The starting design was a 68-residue minibinder modelled against coenzyme PQQ synthesis protein D (PqqD) from Ruminococcus. Every structure and every effect on binding described here was computed rather than measured.

Target sequence: MKLSKDFLLHHNGEECLVVSTGNAAFAGLVRTNKTAARILDCLAKGADRAQIIENLTARYDAPREQIAGDVDHILEQLRRIGAIDD

Starting design: GEPYSAASENGRRALEFMRAPELAAKYPRYVRFDGREYEILYVDGDIAVIRSVRTRRARIVKIRDIRQ

Folding the sequences together gives this model.
Amino acid sequence: MKLSKDFLLHHNGEECLVVSTGNAAFAGLVRTNKTAARILDCLAKGADRAQIIENLTARYDAPREQIAGDVDHILEQLRRIGAIDD
Amino acid sequence: GEPYSAASENGRRALEFMRAPELAAKYPRYVRFDGREYEILYVDGDIAVIRSVRTRRARIVKIRDIRQ
Repeated sequence: MKLSKDFLLHHNGEECLVVSTGNAAFAGLVRTNKTAARILDCLAKGADRAQIIENLTARYDAPREQIAGDVDHILEQLRRIGAIDD
Repeated sequence: GEPYSAASENGRRALEFMRAPELAAKYPRYVRFDGREYEILYVDGDIAVIRSVRTRRARIVKIRDIRQ
């Protein structure tokens, strides 16, 4: 999975902005926290779910199951606005 | 917050969704960039998000580079 070509990332410190550049159903902006920005960086390079979870578990002391749940929730929200291409 | 708390949605919002219409009231609805007309959608710090009136595509630019 990867970030849709209809969306742009702009890093603003540790956070980022996700901006629709095309005809996506979502018309607006998404401001992220640090964790969501890291997930978006993985998507910009192209990654599967397992790779994203491994990237985050290597950085955080949180339980893997909690990280996986957070990853799934964030990916679901991004899919709803059309930001993810498979 | 701590990296751990930033991984949890319960402790911090991971994604904050913002709609463009609220920003139009604060700035001119249309601006010029690189000789073309754009609708201003959002300003955050020193950047602006603008959308081509022609192609409907958005781009991120520095606020300093847009003209009235």

The binder's first strand paired with a target strand, with backbone hydrogen bonds joining binder Ala14, Glu16 and Met18 to target Asn33, Arg31 and Leu29, respectively. Between these, Leu15 and Phe17 pointed toward target Val30 and the helix carrying Gln77. The binder's later strands covered target His10, Leu17, Val19, Thr21 and Leu29, while its N-terminal loop reached target Ala62 and Gln66.

## Trial 1: P3V, E9L, M18Y, Y42F

Together, P3V, E9L, M18Y and Y42F left predicted affinity about level. In the binder's N-terminal loop, Val3 met target Asp61, and Leu9 gained contacts that glutamate had lacked, including target Ile67 and Asp70. Tyr18 kept its hold on target Leu29 and added Arg31, while Phe42 stayed on Leu29. However, the pose shifted, and binder Tyr4 traded target Ala62 and Gln66 for Arg59 and Asp61. The starting design was retained.

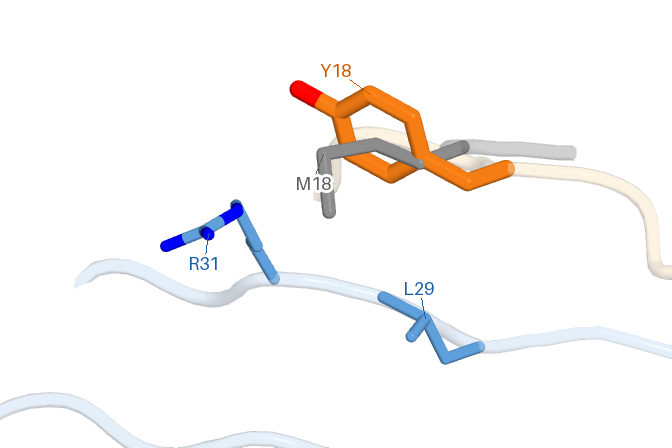
M18Y beside target Leu29 and Arg31, with the old side chain gray, the new one orange and target residues blue. Each close-up shows one of several predicted models, with close polar atoms joined by dashes; the text counts only contacts that most of the models share.

## Trial 2: E9D, R13L, E16W, I60L

The combination of E9D, R13L, E16W and I60L was strongly disfavored by the calculation. Loop residues Glu9 and Arg13 had made little contact, whereas Glu16 paired with target Arg31 and Ile60 rested on target His10 and Val19. Altering the latter positions may have mattered more, but the variant could not be placed reliably and no single cause was isolated.

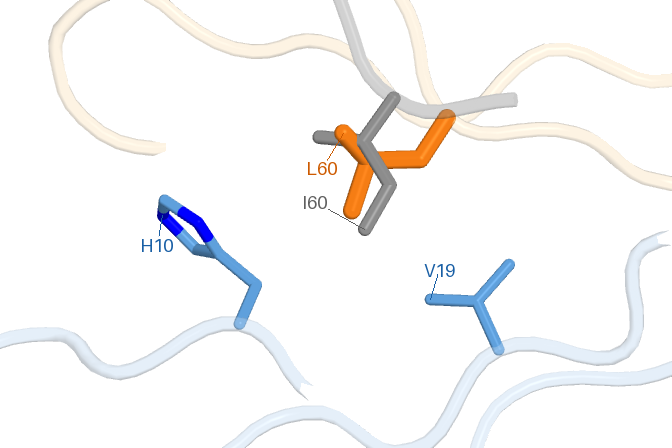
I60L with target His10 and Val19.

## Trial 3: L15A

With L15A, the binder was less likely to bind, by the model. Leu15, in the first strand, had nestled among target Val30, Thr32, Gln77 and Leu78. The new pose was uncertain, but a methyl group would probably leave much of that space unfilled.

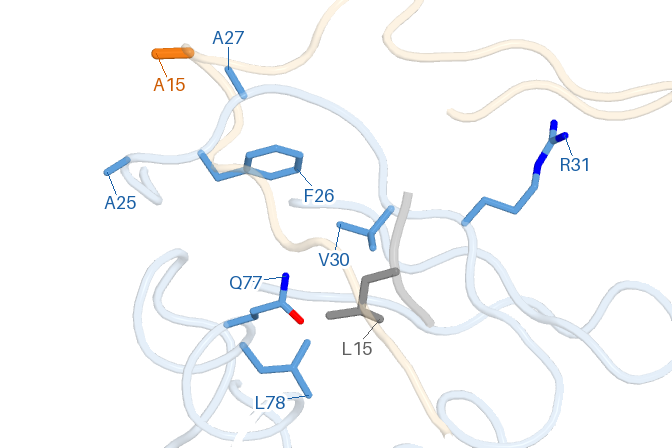
L15A laid onto the earlier design's pose, with target residues including Val30, Gln77 and Leu78.

## Trial 4: S8V, E16I, V49N, R57M

S8V, E16I, V49N and R57M were jointly predicted to impair binding, and gave no dependable pose. Ser8 had only grazed target Asp70, and Arg57 had no lasting contact. Removing Glu16's charge near target Arg31, or setting polar asparagine against target Val19, could have been costly, though the effects could not be separated.

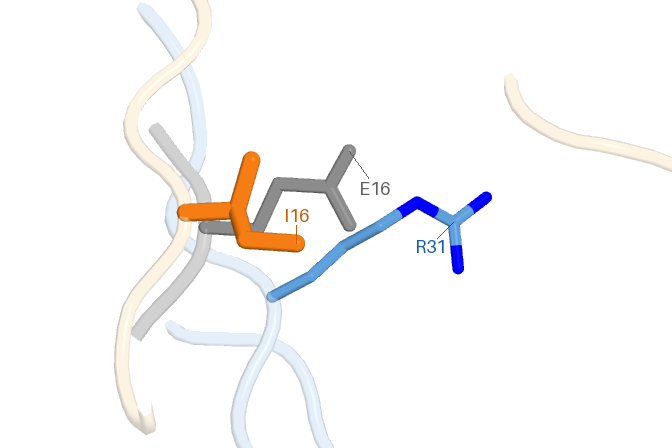
E16I next to target Arg31.

## Trial 5: I40L

I40L made no appreciable difference to predicted affinity. Neither isomer at this third-strand position engaged the target. The hydrogen bond between binder Ala6 and target Asn33 disappeared without evident cost.

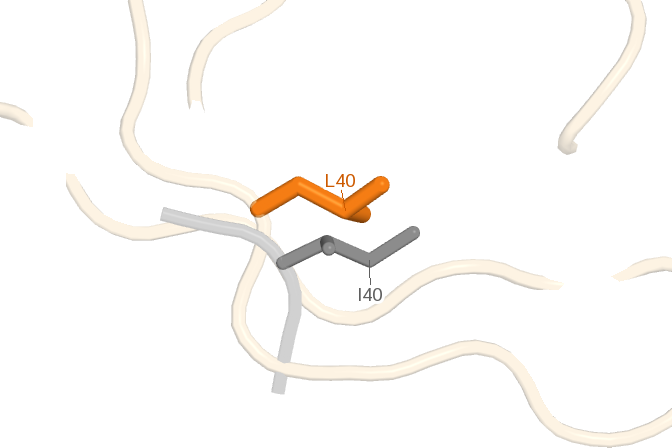
I40L, with no target residue near enough to draw.

## Trial 6: R59E

The calculation was indifferent to R59E. The binder's Arg59, in its fifth strand, had only brushed target Leu8, and glutamate made no persistent contact, which suggested that charge mattered little here.

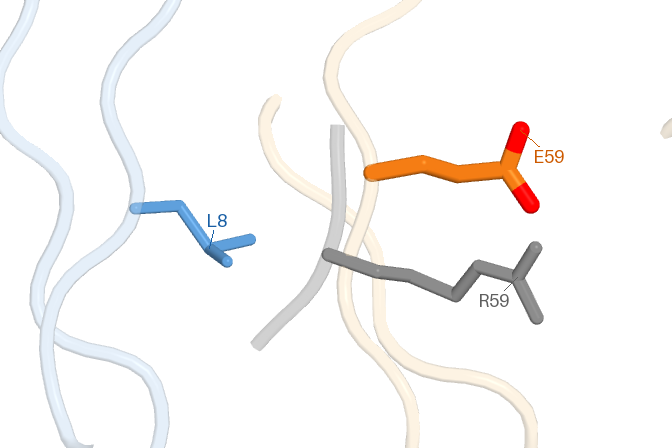
R59E near target Leu8.

## Trial 7: E9L

On its own, E9L left predicted binding essentially unchanged. Where glutamate had found no partner, leucine lay against target Thr35, Ala36, Ile39, Asp70, Val71 and Ile74. This largely nonpolar patch suited leucine, but binder Ala14 lost target Ile74 and neighboring contacts rearranged, perhaps offsetting the extra burial.

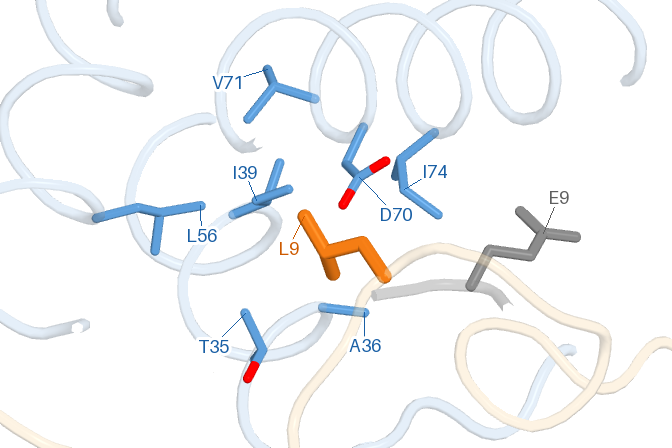
E9L among target residues including Ile39, Val71 and Ile74.

## Trial 8: P3D

P3D was neither favored nor disfavored by the calculation. Proline and aspartate alike only skimmed target Tyr60, so this loop position appeared to tolerate a charge.

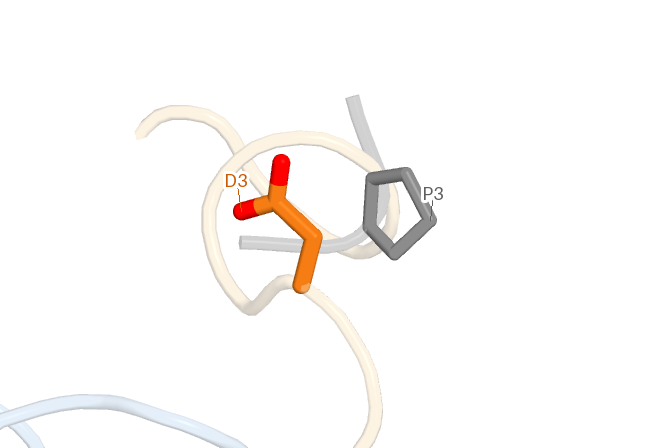
P3D with the old binder laid onto the new pose and no target residue close enough to draw.

## Trial 9: V49K

Predicted affinity decreased sharply with V49K. Val49, in the fourth strand, had sat against target Val19, and the model could not settle on a pose for the variant. A long, charged side chain probably fitted this hydrophobic contact poorly, an inference consistent with the decline when asparagine was among the substitutions in trial 4.

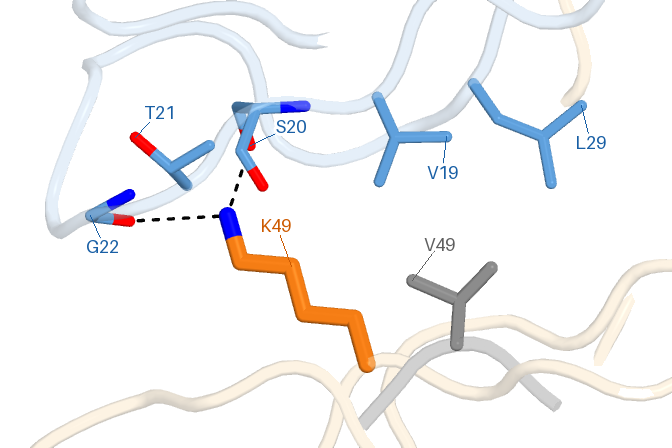
V49K with target Val19, Ser20, Thr21, Gly22 and Leu29.

## Trial 10: L15F

L15F was predicted to impair binding, and left the pose in doubt. Phenylalanine preserved hydrophobicity, but its rigid ring may have been too bulky for the space leucine occupied between target Val30 and Leu78.

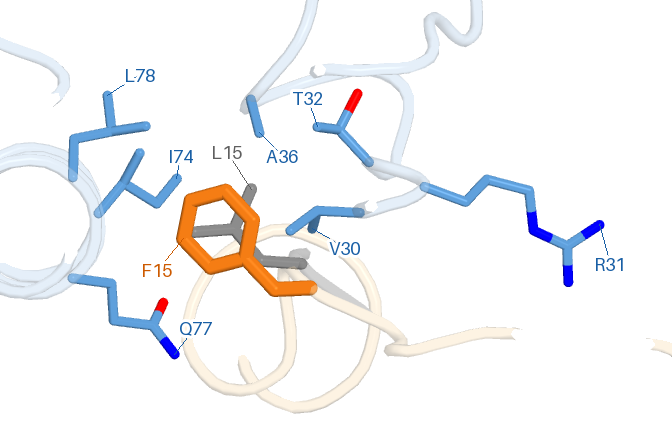
L15F amid target residues including Val30, Thr32, Gln77 and Leu78.

## Trial 11: N10S

After N10S, the design was about as likely to bind as before, by the model. Neither small polar residue at this loop position held on to the target.

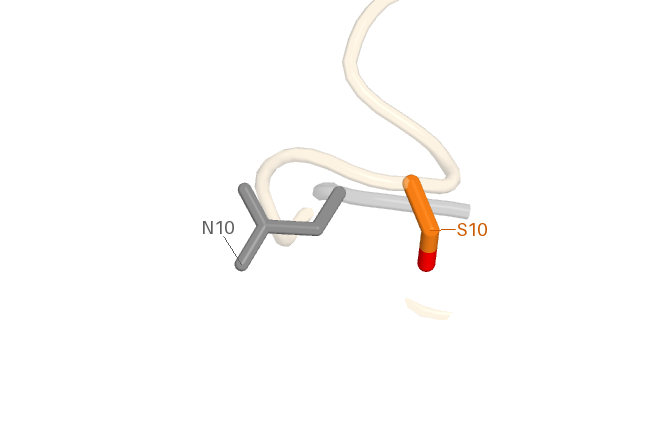
N10S, with no target residue within drawing range.

## Trial 12: L15I

The calculation disfavored L15I, again without a reliable pose. Isoleucine matches leucine in size but branches nearer the backbone. Taken with alanine and phenylalanine, the result suggested that the pocket formed by target Val30, Thr32, Gln77 and Leu78 selected for shape as well as volume.

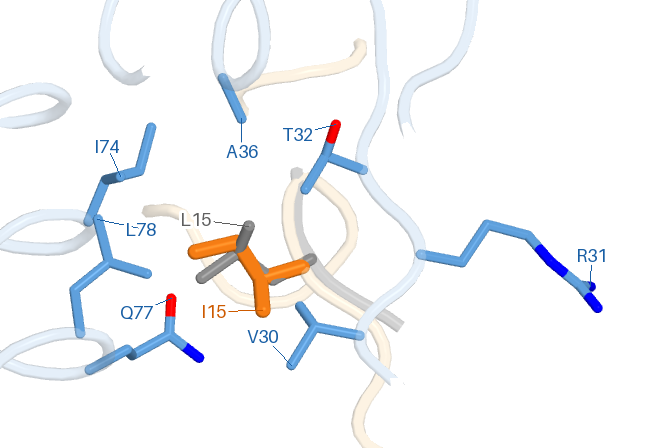
L15I surrounded by target residues including Val30, Thr32, Ile74 and Leu78.

## Trial 13: P3I, E16N, V49Q, A58L

Predicted affinity decreased when P3I, E16N, V49Q and A58L were combined, and the binder's placement became uncertain. Pro3 had been peripheral, but Glu16, Val49 and Ala58 had met target Arg31, Val19 and Thr21, respectively. Another polar residue at position 49 fitted the earlier pattern, although lost charge at 16 or crowding at 58 could also have contributed.

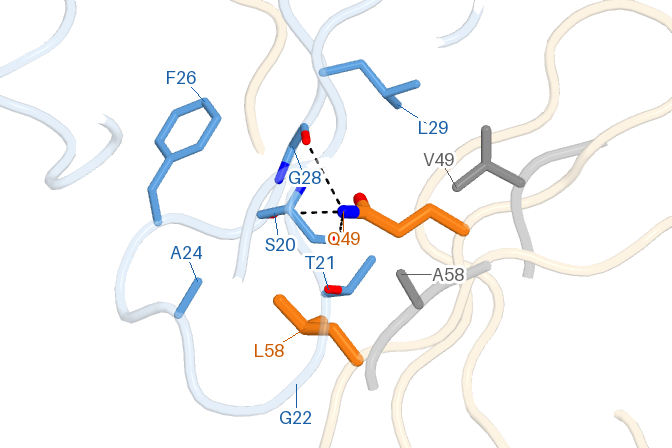
A58L and V49Q near target residues including Ser20, Thr21 and Leu29.

## Trial 14: I60P

I60P made the design less likely to bind, by the model, and no trustworthy pose emerged. Ile60 had covered target His10 and Val19 from the fifth strand. Proline has less reach and no backbone amide hydrogen, so it may have disturbed both that contact and the strand itself.

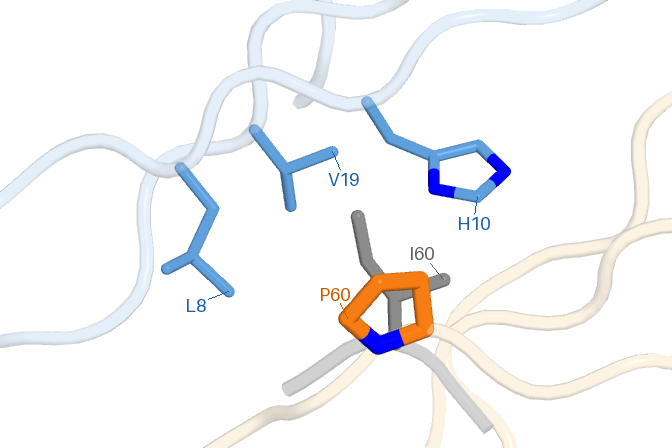
I60P with target Leu8, His10 and Val19.

## Trial 15: P28K

With P28K, predicted affinity increased greatly, and this variant became the best design so far. Neither proline nor lysine made steady contact with the target. Elsewhere, the salt bridge to target Arg31 passed from binder Asp44 to Glu16, binder Leu23 gained target Leu29, and Tyr42 gained target Leu17, while Ala6 lost its bond to target Asn33. Replacing proline just after the binder's helix may have let the fold seat better, but contacts at position 28 did not explain the gain.

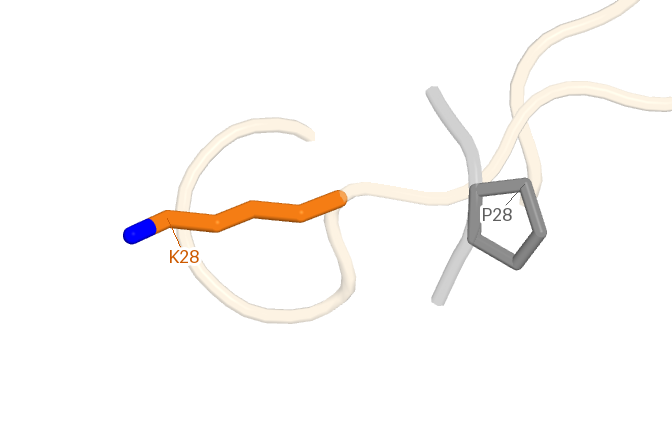
P28K with the old binder laid onto the new pose and no target residue near enough to show.

## Trial 16: G1H, Y4L, A14V, R56T

Added to the P28K design, G1H, Y4L, A14V and R56T had little net effect on predicted binding. His1 settled against target Tyr60 and Asp61, and Val14 added side-chain contact with target Asn33. Leu4 kept target Thr35, Ile67 and Asp70 but lost tyrosine's wider reach and its hydrogen bond to Asp70. Position 56 stayed marginal. Binder Arg12 gained a salt bridge to target Glu15 while Glu2 lost one to target Arg59, so gains and losses may have cancelled. The substitutions were not kept.

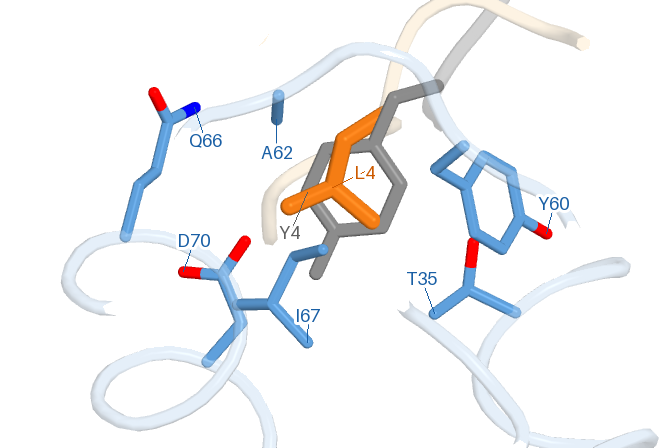
Y4L with target Thr35, Tyr60, Ala62, Gln66, Ile67 and Asp70.

## Trial 17: S8I

S8I was predicted to impair binding severely relative to the P28K design. Serine had scarcely reached target Asp70, and isoleucine formed no stable contact, so the interface offered no clear explanation. A branched hydrophobic residue might have disturbed the loop's conformation, as valine might have in trial 4.

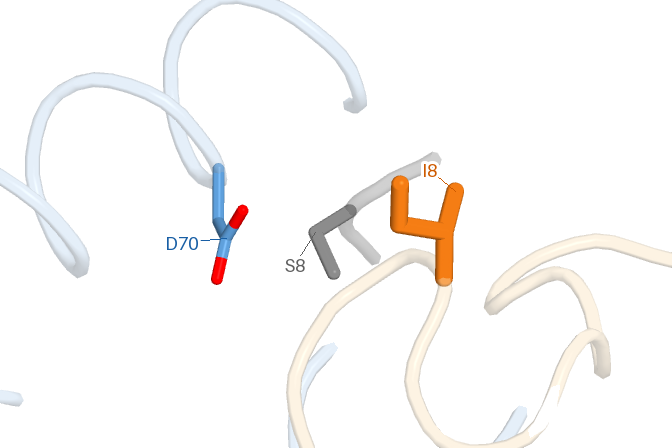
S8I near target Asp70.

## Trial 18: P21D, K26R, Y30L, I47V

P21D, K26R, Y30L and I47V were together favored by the calculation, and were carried forward with P28K. In the binder's helix, Asp21 gave up proline's faint contact with target Ala27. Position 26 in the helix and position 30 in the second strand remained clear of the target, and Val47 touched target His10 as isoleucine had. Binder Ala6 regained its bond to target Asn33, but that bond had been lost earlier at no apparent cost. The benefit may have arisen within the binder's fold and could not be assigned to one substitution.

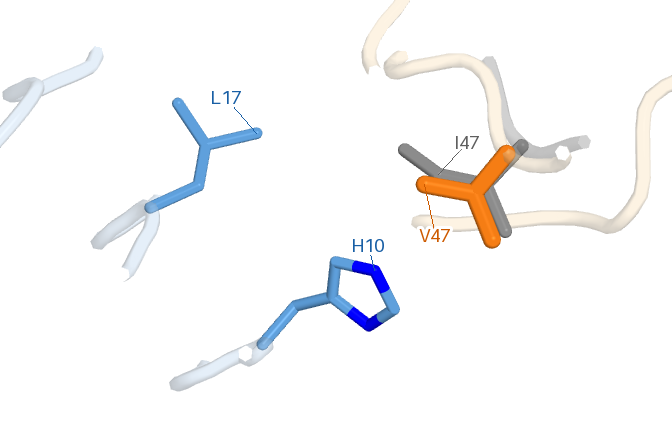
I47V with target His10 and Leu17.

## Trial 19: S5R

Predicted affinity held steady with S5R, which was not adopted. Arg5 kept serine's hydrogen bond to target Thr35, as expected for a bond made through the backbone, and added no new partner. Binder Ala6 again lost its link to target Asn33.

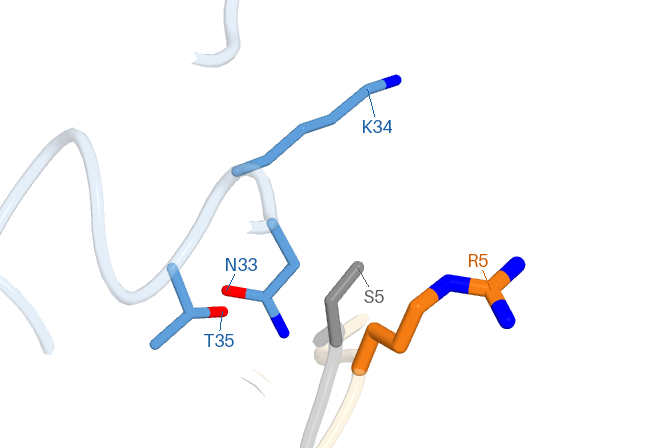
S5R beside target Asn33, Lys34 and Thr35.

## The final design and the target's preferences

The best design overall came from trial 18 and carried P21D, K26R, P28K, Y30L and I47V. Its interface was modelled with confidence, and it was predicted to bind far better than the starting design.

Final design: GEPYSAASENGRRALEFMRADELAARYKRLVRFDGREYEILYVDGDVAVIRSVRTRRARIVKIRDIRQ

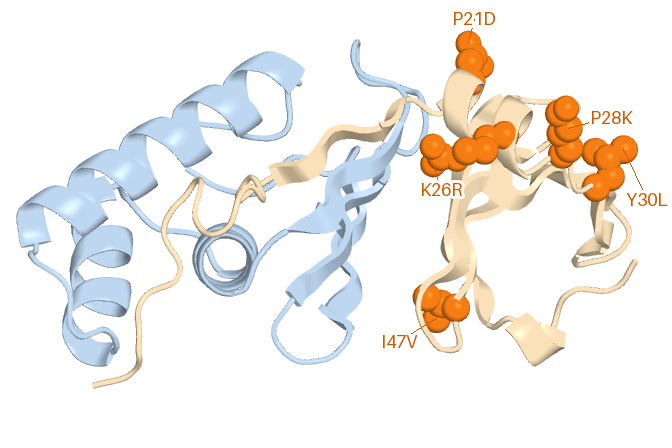
The final complex, with the target pale blue, the binder pale orange and side chains that differ from the start as orange spheres.

The predictions favored a binder that paired its backbone with target Leu29, Arg31 and Asn33 and placed leucine at position 15, in the pocket between target Val30 and Leu78. Phe17 lay alongside on target Phe26 and Ile81, though it was never varied. Nonpolar Val49 and Ile60 covered target Val19, and Glu16 complemented target Arg31, although every change to Glu16 came with other substitutions. In the final model, binder Tyr4 and Glu2 tied the N-terminal loop to target Asp70 and Arg59, respectively, but extra hydrophobic contact from that loop brought no predicted gain.

The calculations argued against smaller, aromatic or beta-branched residues at binder position 15, lysine and probably other polar residues at 49, proline at 60, and isoleucine at 8. They favored preserving the central strand and its hydrophobic neighbors while adjusting the supporting fold, above all by replacing Pro28 with lysine.